Target, MD-2-related lipid-recognition domain-containing protein from Myida: MYKNCGPDSIKYISMDPCEIEPCVFTKGENVSVTIDFTTNSTVTDVQAKVYGEVAGVFVPFALPNPDGCQGCDLTCPLGAGEQSYTNTFPVLAIYPEIKVVVKWELLDQDSNTLVCFEFPMQITESAGNIY

Starting antibody Fv, numbered sequentially along each chain: VH: DVQLQESGPSLVKPSQTLSLTCSVTGDSITNGYWSWIRKFPGNRLEYMGFVSHDESLYYNPSLKSRISITRDTSKNQYYLDLNSVTTEDTATYYCANLARFYWGQGTLVTVSA VL: DIVLTQSPATLSVTPGNSVSLSCRASQSIDYVLHWYQQKSHESPRLLIKYANELESGIPSRFSGSGSGTDFTLSINSVETEDFGMYFCQQLVFFVATFGGGTKLEIK

Structure prediction before any mutation:
Amino acid sequence: MYKNCGPDSIKYISMDPCEIEPCVFTKGENVSVTIDFTTNSTVTDVQAKVYGEVAGVFVPFALPNPDGCQGCDLTCPLGAGEQSYTNTFPVLAIYPEIKVVVKWELLDQDSNTLVCFEFPMQITESAGNIY
Amino acid sequence: DVQLQESGPSLVKPSQTLSLTCSVTGDSITNGYWSWIRKFPGNRLEYMGFVSHDESLYYNPSLKSRISITRDTSKNQYYLDLNSVTTEDTATYYCANLARFYWGQGTLVTVSA
Amino acid sequence: DIVLTQSPATLSVTPGNSVSLSCRASQSIDYVLHWYQQKSHESPRLLIKYANELESGIPSRFSGSGSGTDFTLSINSVETEDFGMYFCQQLVFFVATFGGGTKLEIK
């Protein structure tokens, strides 16, 4: 489950692989995040900003593809209505094995918040590296 | 005002364990991620690992068989143990909280016979 | 996985001249890149955070630019106190990677 931190625009969020929270992401595999949301007006740009949380402080996380209008199943410009954003990214070997709260924002061309949510997750070793 | 200070021996013999203490004042080590970094004589920096608020650990894979990072919250200290040292472990060792940009003053440890 | 490559390794400059130092990431790190100065026997001094944000108390002759994989630290009109080592650093989930450093020295 997630915590909404933005407008009441989110219809559904899914993560793959993740059927039961907290989502466990394995190093060396890809994770897909899908956000079904609504827009009230024309949106020409969609920018993702992602953060990890420690002790109430959110630290930016460099998402490999922060441009939601490229390769994220959105056709920009977006008209008003229902939208579905998907971003897939690898879980890198350099990521530590931690539990963290992630904040994910989608922003429009004017830096207005389209979507904001927070969810817990954890990172584990690749199955081939378990000892 | 947060301060980190390294302490420990400045000379360690090969094959021994290098043991250092980081004393933290002005913040609790139960908050955030507390790291060790070292700088070799050629000015190369190496990230060694961290211990976190919930005792999560990370160790640089190149050191994983030799490194241990622990903490004592009652003393507000965290520690580095590096086993089986060689002369290649001669470096200045820093404790740090990099997400908040805190660094200790550094302590030079020389590994020699 | 993420490698930061700094160039040049050494940069000789006459005080008063301007320089640019390069840091390249092996994959995109967006804007999450910090620049430090380190003089002999001192701890690293933060200059620039998040690619282009000048740290409080750092002279305005320092500036940072870039995003994605290519980042630059610029020093306009180098002063004698600016000589020393310069490192770029990225931080991902609280784990750091450092560049190999650029030594700025008097010509």

All structures and binding changes here come from a computational model's assessment of each variant's interface, and none is measured.

## Variant 1: VH position 31

VH N31R, in CDR-H1, is disfavored by the calculation. VH Asn31 has no consistent contact with the target, and with the longer, positively charged arginine the model cannot place the antibody reliably. The contacts do not explain the decline. The starting design remains the incumbent.

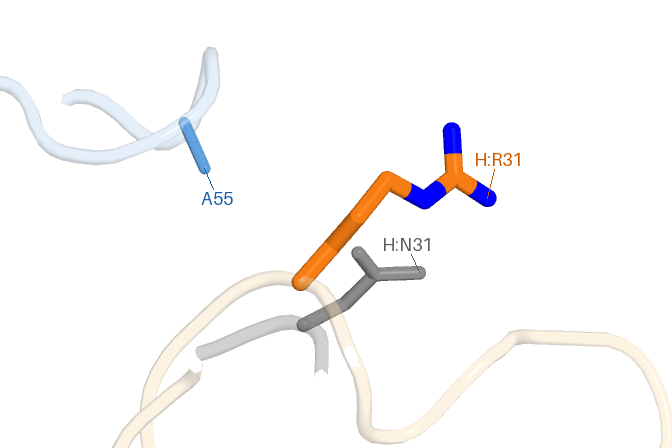
VH N31R near target Ala55, with the old side chain in gray, the new one in orange and the target in blue. The close-ups each come from a single predicted structure, whose polar contacts are dashed; the text follows the consensus of the predictions, so the two can differ.

## Variant 2: VH position 32

For VH G32N, the next position in CDR-H1, the predicted effect is positive. Glycine only grazes target Val54, whereas asparagine brushes target Ala55 and Val57. Elsewhere, VH His53 gains contact with target Ala55, VL Leu91 with target Val59, and VL Phe93 with target Gly52. VL Val92 loses target Phe61, and VL Phe93 loses target Tyr95.

Because the asparagine's own contacts are light, the benefit may come from a shift in how this particular design sits on the target. G32N is carried forward.

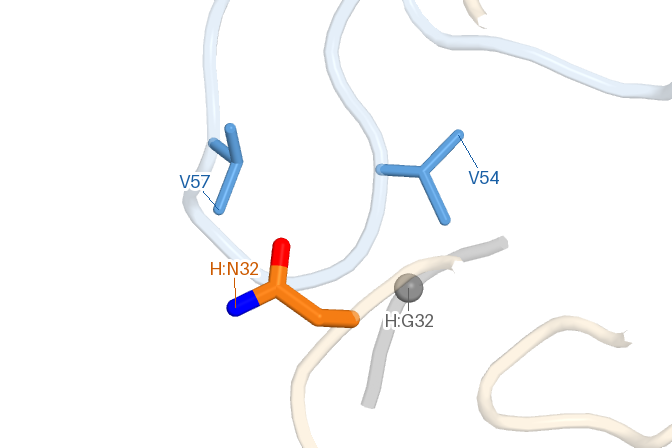
VH G32N with target Val54 and Val57.

## Variant 3: VH position 57

The CDR-H2 substitution VH L57I is neutral in the calculation. Neither isomer engages the target consistently, so moving the side chain's branch point probably matters little. A new contact between VL Phe93 and target Met121 brings no evident advantage, and the incumbent stands.

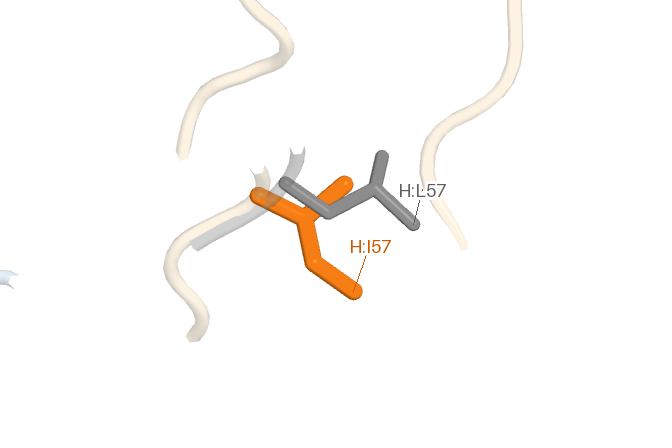
VH L57I, with no target residue near enough to show.

## Variant 4: VH 32 and 50, VL 31 and 94

VH N32Y and F50G, combined with VL Y31M and F94I, are strongly disfavored by the calculation. In the incumbent, VH Phe50 rests against target Pro96 and Ile98, VL Tyr31 against target Lys49 and Pro60, and VL Phe94 against target Val54 and Val59. The variant removes all of these rings and puts a bulky one at VH 32, beside target Ala55 and Val57.

No dependable binding arrangement emerges. Lost aromatic packing is a plausible cause, but no single substitution can be blamed, and none is kept.

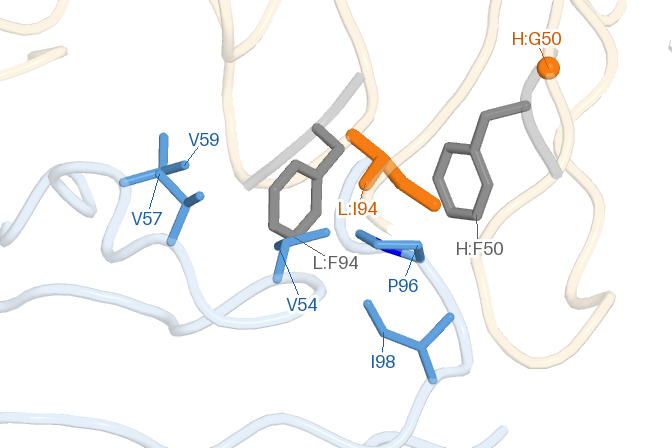
VL F94I and VH F50G with target Val54, Val57, Val59, Pro96 and Ile98.

## Variant 5: VL position 29

VL I29V, in CDR-L1, leaves the prediction essentially unchanged. Both side chains just reach target Ala62, suggesting that isoleucine's extra carbon does little at the interface. VL Tyr31 loses its contact with target Lys49 at no apparent cost. The incumbent keeps isoleucine.

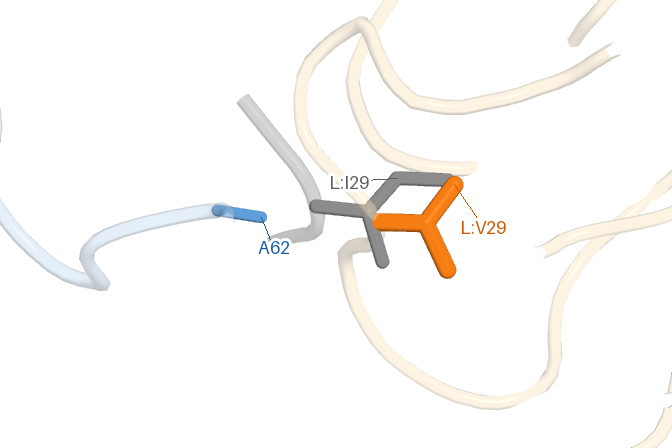
VL I29V beside target Ala62.

## Variant 6: VL position 94

The predicted effect of VL F94L, in CDR-L3, is negative. Like phenylalanine, leucine lies against target Val54 and Val59. VL Phe93 gains target Tyr95 and VL Val95 gains target Ile94, while VL Tyr31 loses target Lys49.

Since position 94 keeps its partners, the contacts alone do not account for the result. A broad, flat ring may cover these strand valines better than a smaller, branched side chain does. Phenylalanine stays.

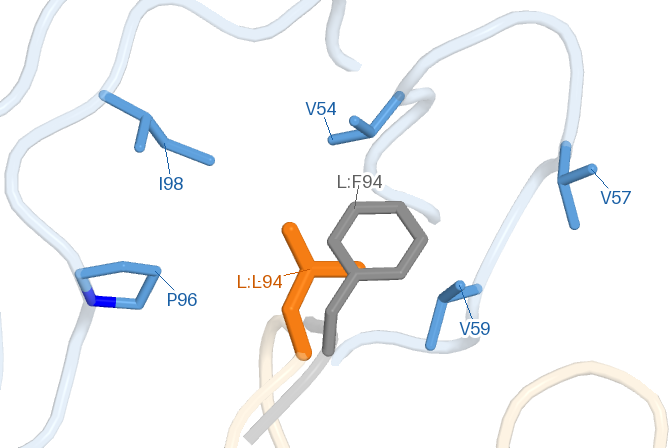
VL F94L with target Val54, Val57, Val59, Pro96 and Ile98.

## Variant 7: VH position 56

VH S56N, in CDR-H2, is favored by the calculation. Serine has no stable partner, but asparagine lies against target Ile98 and hydrogen-bonds to the backbone of target Lys99. The longer amide side chain appears to reach a strand backbone that the short hydroxyl cannot.

VL Phe94 also extends its contacts to target Gly52, Glu53 and Val100, which may contribute. VH His53 gives up target Val54, and VL Phe93 gives up target Gly52 and Ile98. The new incumbent carries VH G32N and S56N.

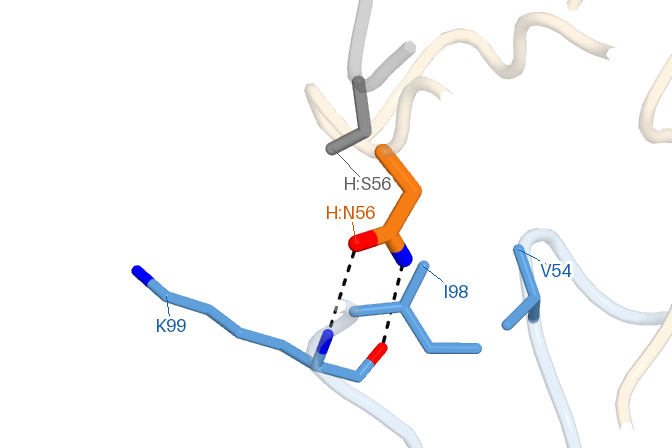
VH S56N with target Val54, Ile98 and Lys99.

## Variant 8: VH position 99

With VH A99S, in CDR-H3, the predicted effect is neutral. Alanine and serine both skim target Val57 and Val59, whose side chains offer a hydroxyl no polar partner. A backbone hydrogen bond appears between VH Asn32 and target Ala55 without improving the outcome. The substitution is not retained.

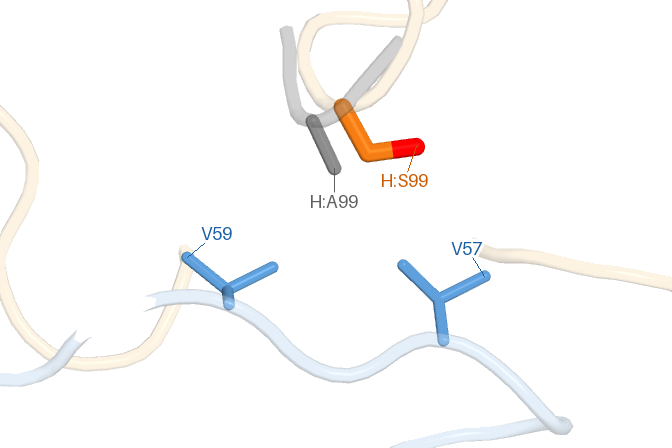
VH A99S near target Val57 and Val59.

## Variant 9: VH position 33

The calculation is indifferent to VH Y33F in CDR-H1. Tyrosine makes glancing contact with target Val57 and Val59, while phenylalanine settles more firmly on Val59. The backbone bond between VH Asn32 and target Ala55 appears again. The hydroxyl seems dispensable, but removing it brings no clear gain, so tyrosine stays.

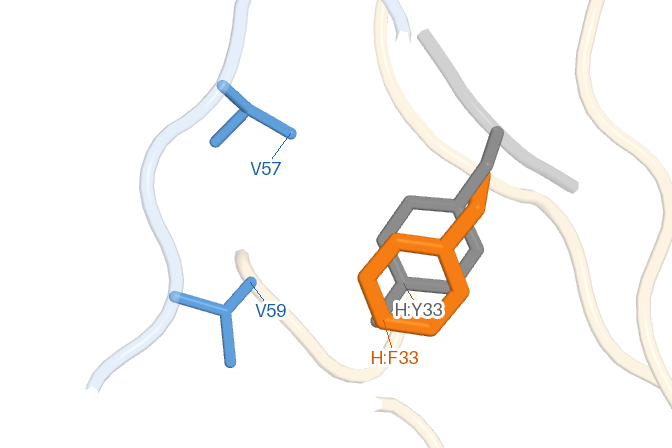
VH Y33F near target Val57 and Val59.

## Variant 10: VH 32 and 52, VL 92 and 94

Together, VH N32L, VH S52L, VL V92Y and VL F94R have a large negative predicted effect. In the incumbent, VH Asn32 meets target Val57, VH Ser52 grazes target Val54 and Ala55, and VL Val92 sits against target Tyr95. VL Phe94 spans target Gly52, Glu53, Val54, Val59, Ile98 and Val100.

The model finds no trustworthy placement for the variant. Burying arginine's charge in that mostly nonpolar patch would probably be costly, and the larger side chains elsewhere could crowd the interface, but these effects cannot be separated. The incumbent is unchanged.

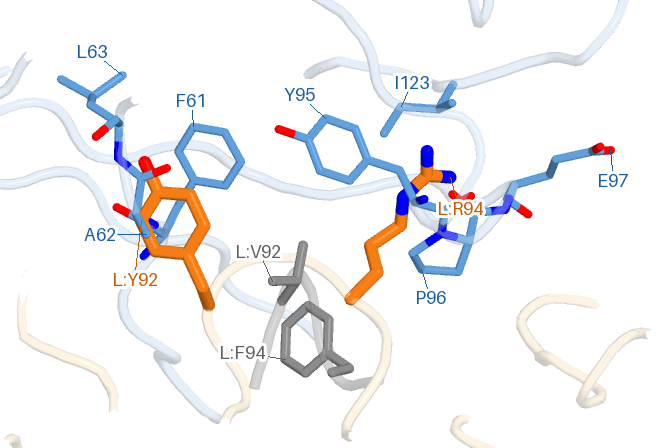
VL F94R and V92Y, superimposed on the earlier design's pose, with target Phe61, Ala62, Leu63, Tyr95, Pro96, Glu97 and Ile123.

## Variant 11: VH 31, 53 and 100, VL 32

The combination of VH N31R, H53S and R100S with VL V32I is favored by the calculation. In CDR-L1, VL Ile32 keeps valine's contacts with target Pro60 and Ala62 and adds target Phe61, as suits a slightly longer nonpolar side chain. VH Arg31 grazes target Ala55, where asparagine also brushed target Val57. VH Ser53 touches target Ala55 more lightly than histidine did, and VH 100 has no regular partner as either residue. VH Asn32 gains the backbone bond to target Ala55, while VL Tyr31 loses target Pro60.

The isoleucine is an appealing explanation, but its contribution is not isolated. N31R was disfavored alone, so its cost either depends on context or is outweighed here. All four substitutions enter the incumbent.

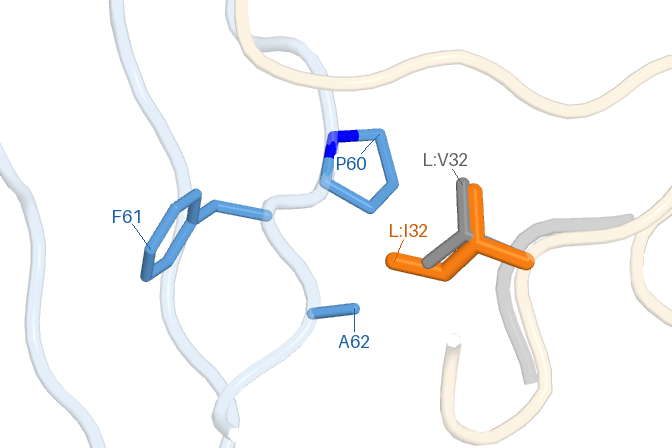
VL V32I with target Pro60, Phe61 and Ala62.

## Variant 12: VH position 50

VH F50L, in CDR-H2, has a negative predicted effect. Phenylalanine by now only brushes target Ile98, and leucine makes no lasting contact. VH Asp54 loses its packing against target Ala55 and VL Phe93 loses target Tyr95, although framework residue VL Ile2 gains target Ile94. The ring may help support the neighboring binding loops despite its small direct role. It is retained.

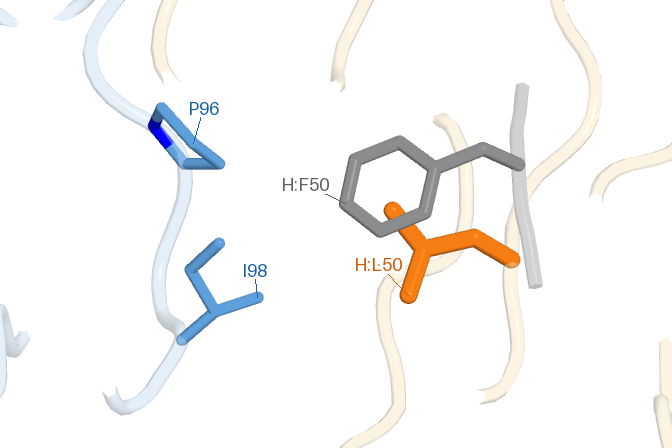
VH F50L near target Pro96 and Ile98.

## Variant 13: VH position 32 revisited

The reversion VH N32G is neutral in the calculation. Glycine loses the contact with target Val57 but keeps the hydrogen bond to target Ala55, which uses only backbone atoms. The asparagine that helped in variant 2 thus seems unnecessary in this background, perhaps because later substitutions hold the loop in place. The incumbent keeps VH Asn32.

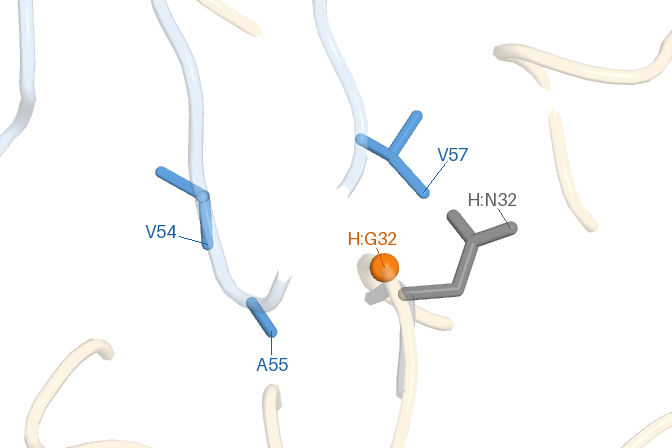
VH N32G with target Val54, Ala55 and Val57.

## Variant 14: VL 28, 31, 50 and 93

VL S28I, Y31S, Y50V and F93L are jointly disfavored by the calculation. The first three substitutions remove, respectively, a faint contact with target Pro64 and packing against target Lys49 and Pro60. VL Leu93 still meets target Phe61, Tyr95 and Pro96 but falls short of target Ile123. VL Ile32 also loses target Phe61 and Ala62, and VL Phe94 loses target Val100.

New contacts from VH Tyr33 and Ala99 to target Val57, and from VL Ile2 to target Ile94, do not compensate. Replacing the aromatic residues probably thins the VL contact surface, though their individual shares are unknown. The set is dropped.

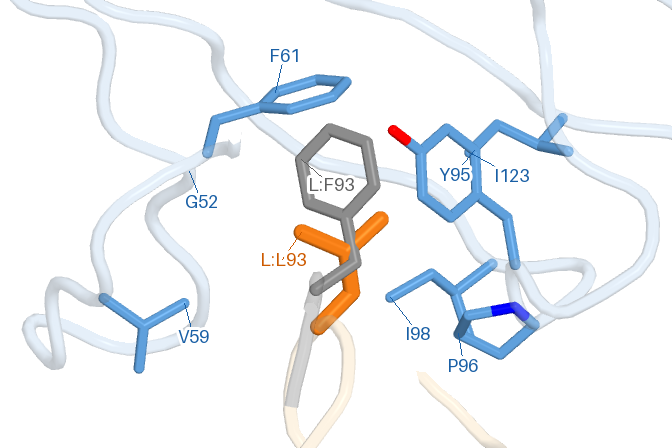
VL F93L with target Gly52, Val59, Phe61, Tyr95, Pro96, Ile98 and Ile123.

## Variant 15: VH 31, 32, 53 and 56

For VH R31S, N32G, S53N and N56S together, the predicted effect is negative. VH Ser31 lightly touches target Val57 as well as Ala55. VH Gly32 keeps its backbone bond but loses target Val57, and VH Asn53 lacks serine's faint contact with target Ala55. VH Ser56 still lies against target Ile98 but makes no hydrogen bond to target Lys99. Elsewhere, VH Phe50 closes on target Ile98 and VL Phe93 gains target Val100.

Since N32G alone was neutral and S56N alone was favored, the missing bond to target Lys99 is the leading suspect, although VH 31 and 53 may also matter. The incumbent holds.

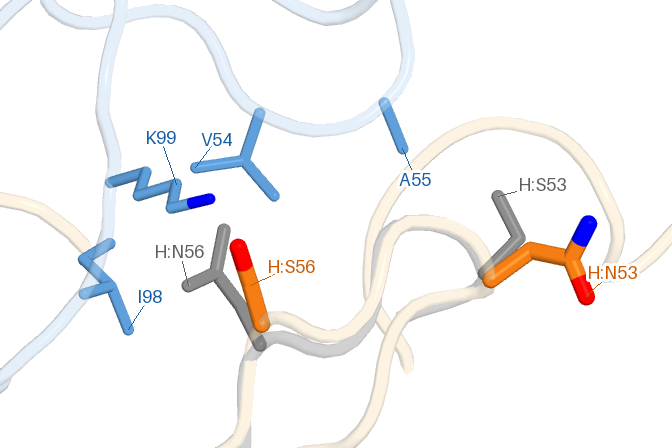
VH N56S and S53N with target Val54, Ala55, Ile98 and Lys99.

## Variant 16: VH position 57 revisited

Applied to the current incumbent, VH L57I again makes no appreciable difference to the prediction. Isoleucine now just reaches target Ile98, where leucine has no consistent contact. So marginal a touch apparently adds little, and leucine stays.

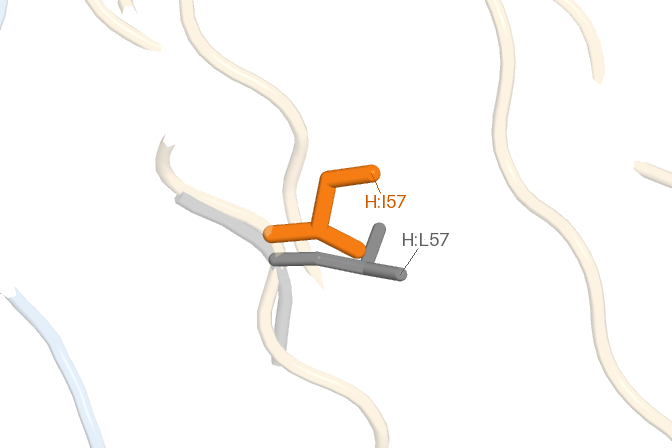
VH L57I, with no target residue within drawing range.

## Variant 17: VH position 58

VH Y58H, in CDR-H2, is neither favored nor disfavored by the calculation. Both rings rest on target Pro96, suggesting that the smaller one covers the proline adequately. VL Asp1 and Ile2 gain contact with target Ile94 to no clear benefit. The substitution is not adopted.

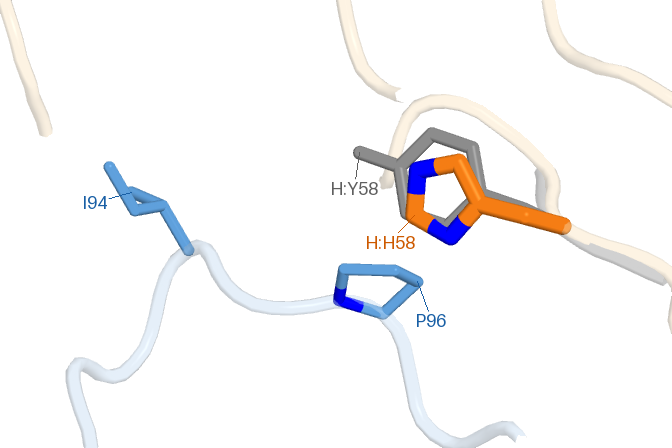
VH Y58H with target Ile94 and Pro96.

## The resulting design

The best design overall is variant 11, which carries VH N31R, G32N, H53S, S56N and R100S, plus VL V32I. The calculation favors it over the start by a wide margin, and confidence in its modelled interface is moderate.

Final sequences: VH: DVQLQESGPSLVKPSQTLSLTCSVTGDSITRNYWSWIRKFPGNRLEYMGFVSSDENLYYNPSLKSRISITRDTSKNQYYLDLNSVTTEDTATYYCANLASFYWGQGTLVTVSA VL: DIVLTQSPATLSVTPGNSVSLSCRASQSIDYILHWYQQKSHESPRLLIKYANELESGIPSRFSGSGSGTDFTLSINSVETEDFGMYFCQQLVFFVATFGGGTKLEIK

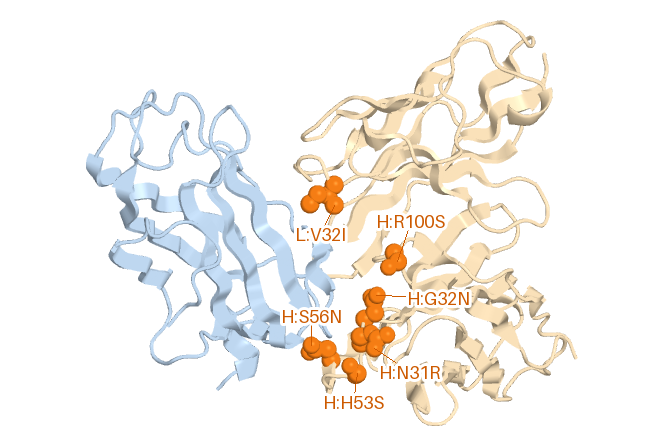
The final complex, with the target in pale blue, the antibody in pale orange and the side chains that differ from the start as orange spheres.

## What the predictions favor for this target

The predictions favor broad nonpolar coverage centered on CDR-L3. VL Phe94 covers the target strands around Val54, Val59, Ile98 and Val100, and even leucine is a poorer fit there. VL Phe93 meets target Phe61, Tyr95, Pro96 and Ile123, flanked by VL Val92 and Val95. VL Ile32 and Tyr50 cover the target from Pro60 to Ala62, and VL Tyr31 meets target Lys49. Support for isoleucine at VL 32 and for rings at VL 31, 50 and 93 comes only from combined substitutions.

On VH, the model favors hydrogen bonds to the target backbone. Asparagine at VH 56, reaching target Lys99, is the best-supported choice. VH Asp54 and the backbone of VH 32 both bond to target Ala55, and in the final background either asparagine or glycine serves at 32. VH 50 prefers phenylalanine to leucine despite little direct contact. The conservative substitutions tried at VH 33, 57, 58 and 99 and at VL 29 are tolerated without gain.

The predictions argue against shrinking VL Phe94 or VH Phe50. More tentatively, they argue against shortening VH Asn56, placing a charge at VL 94, or removing several interface rings at once.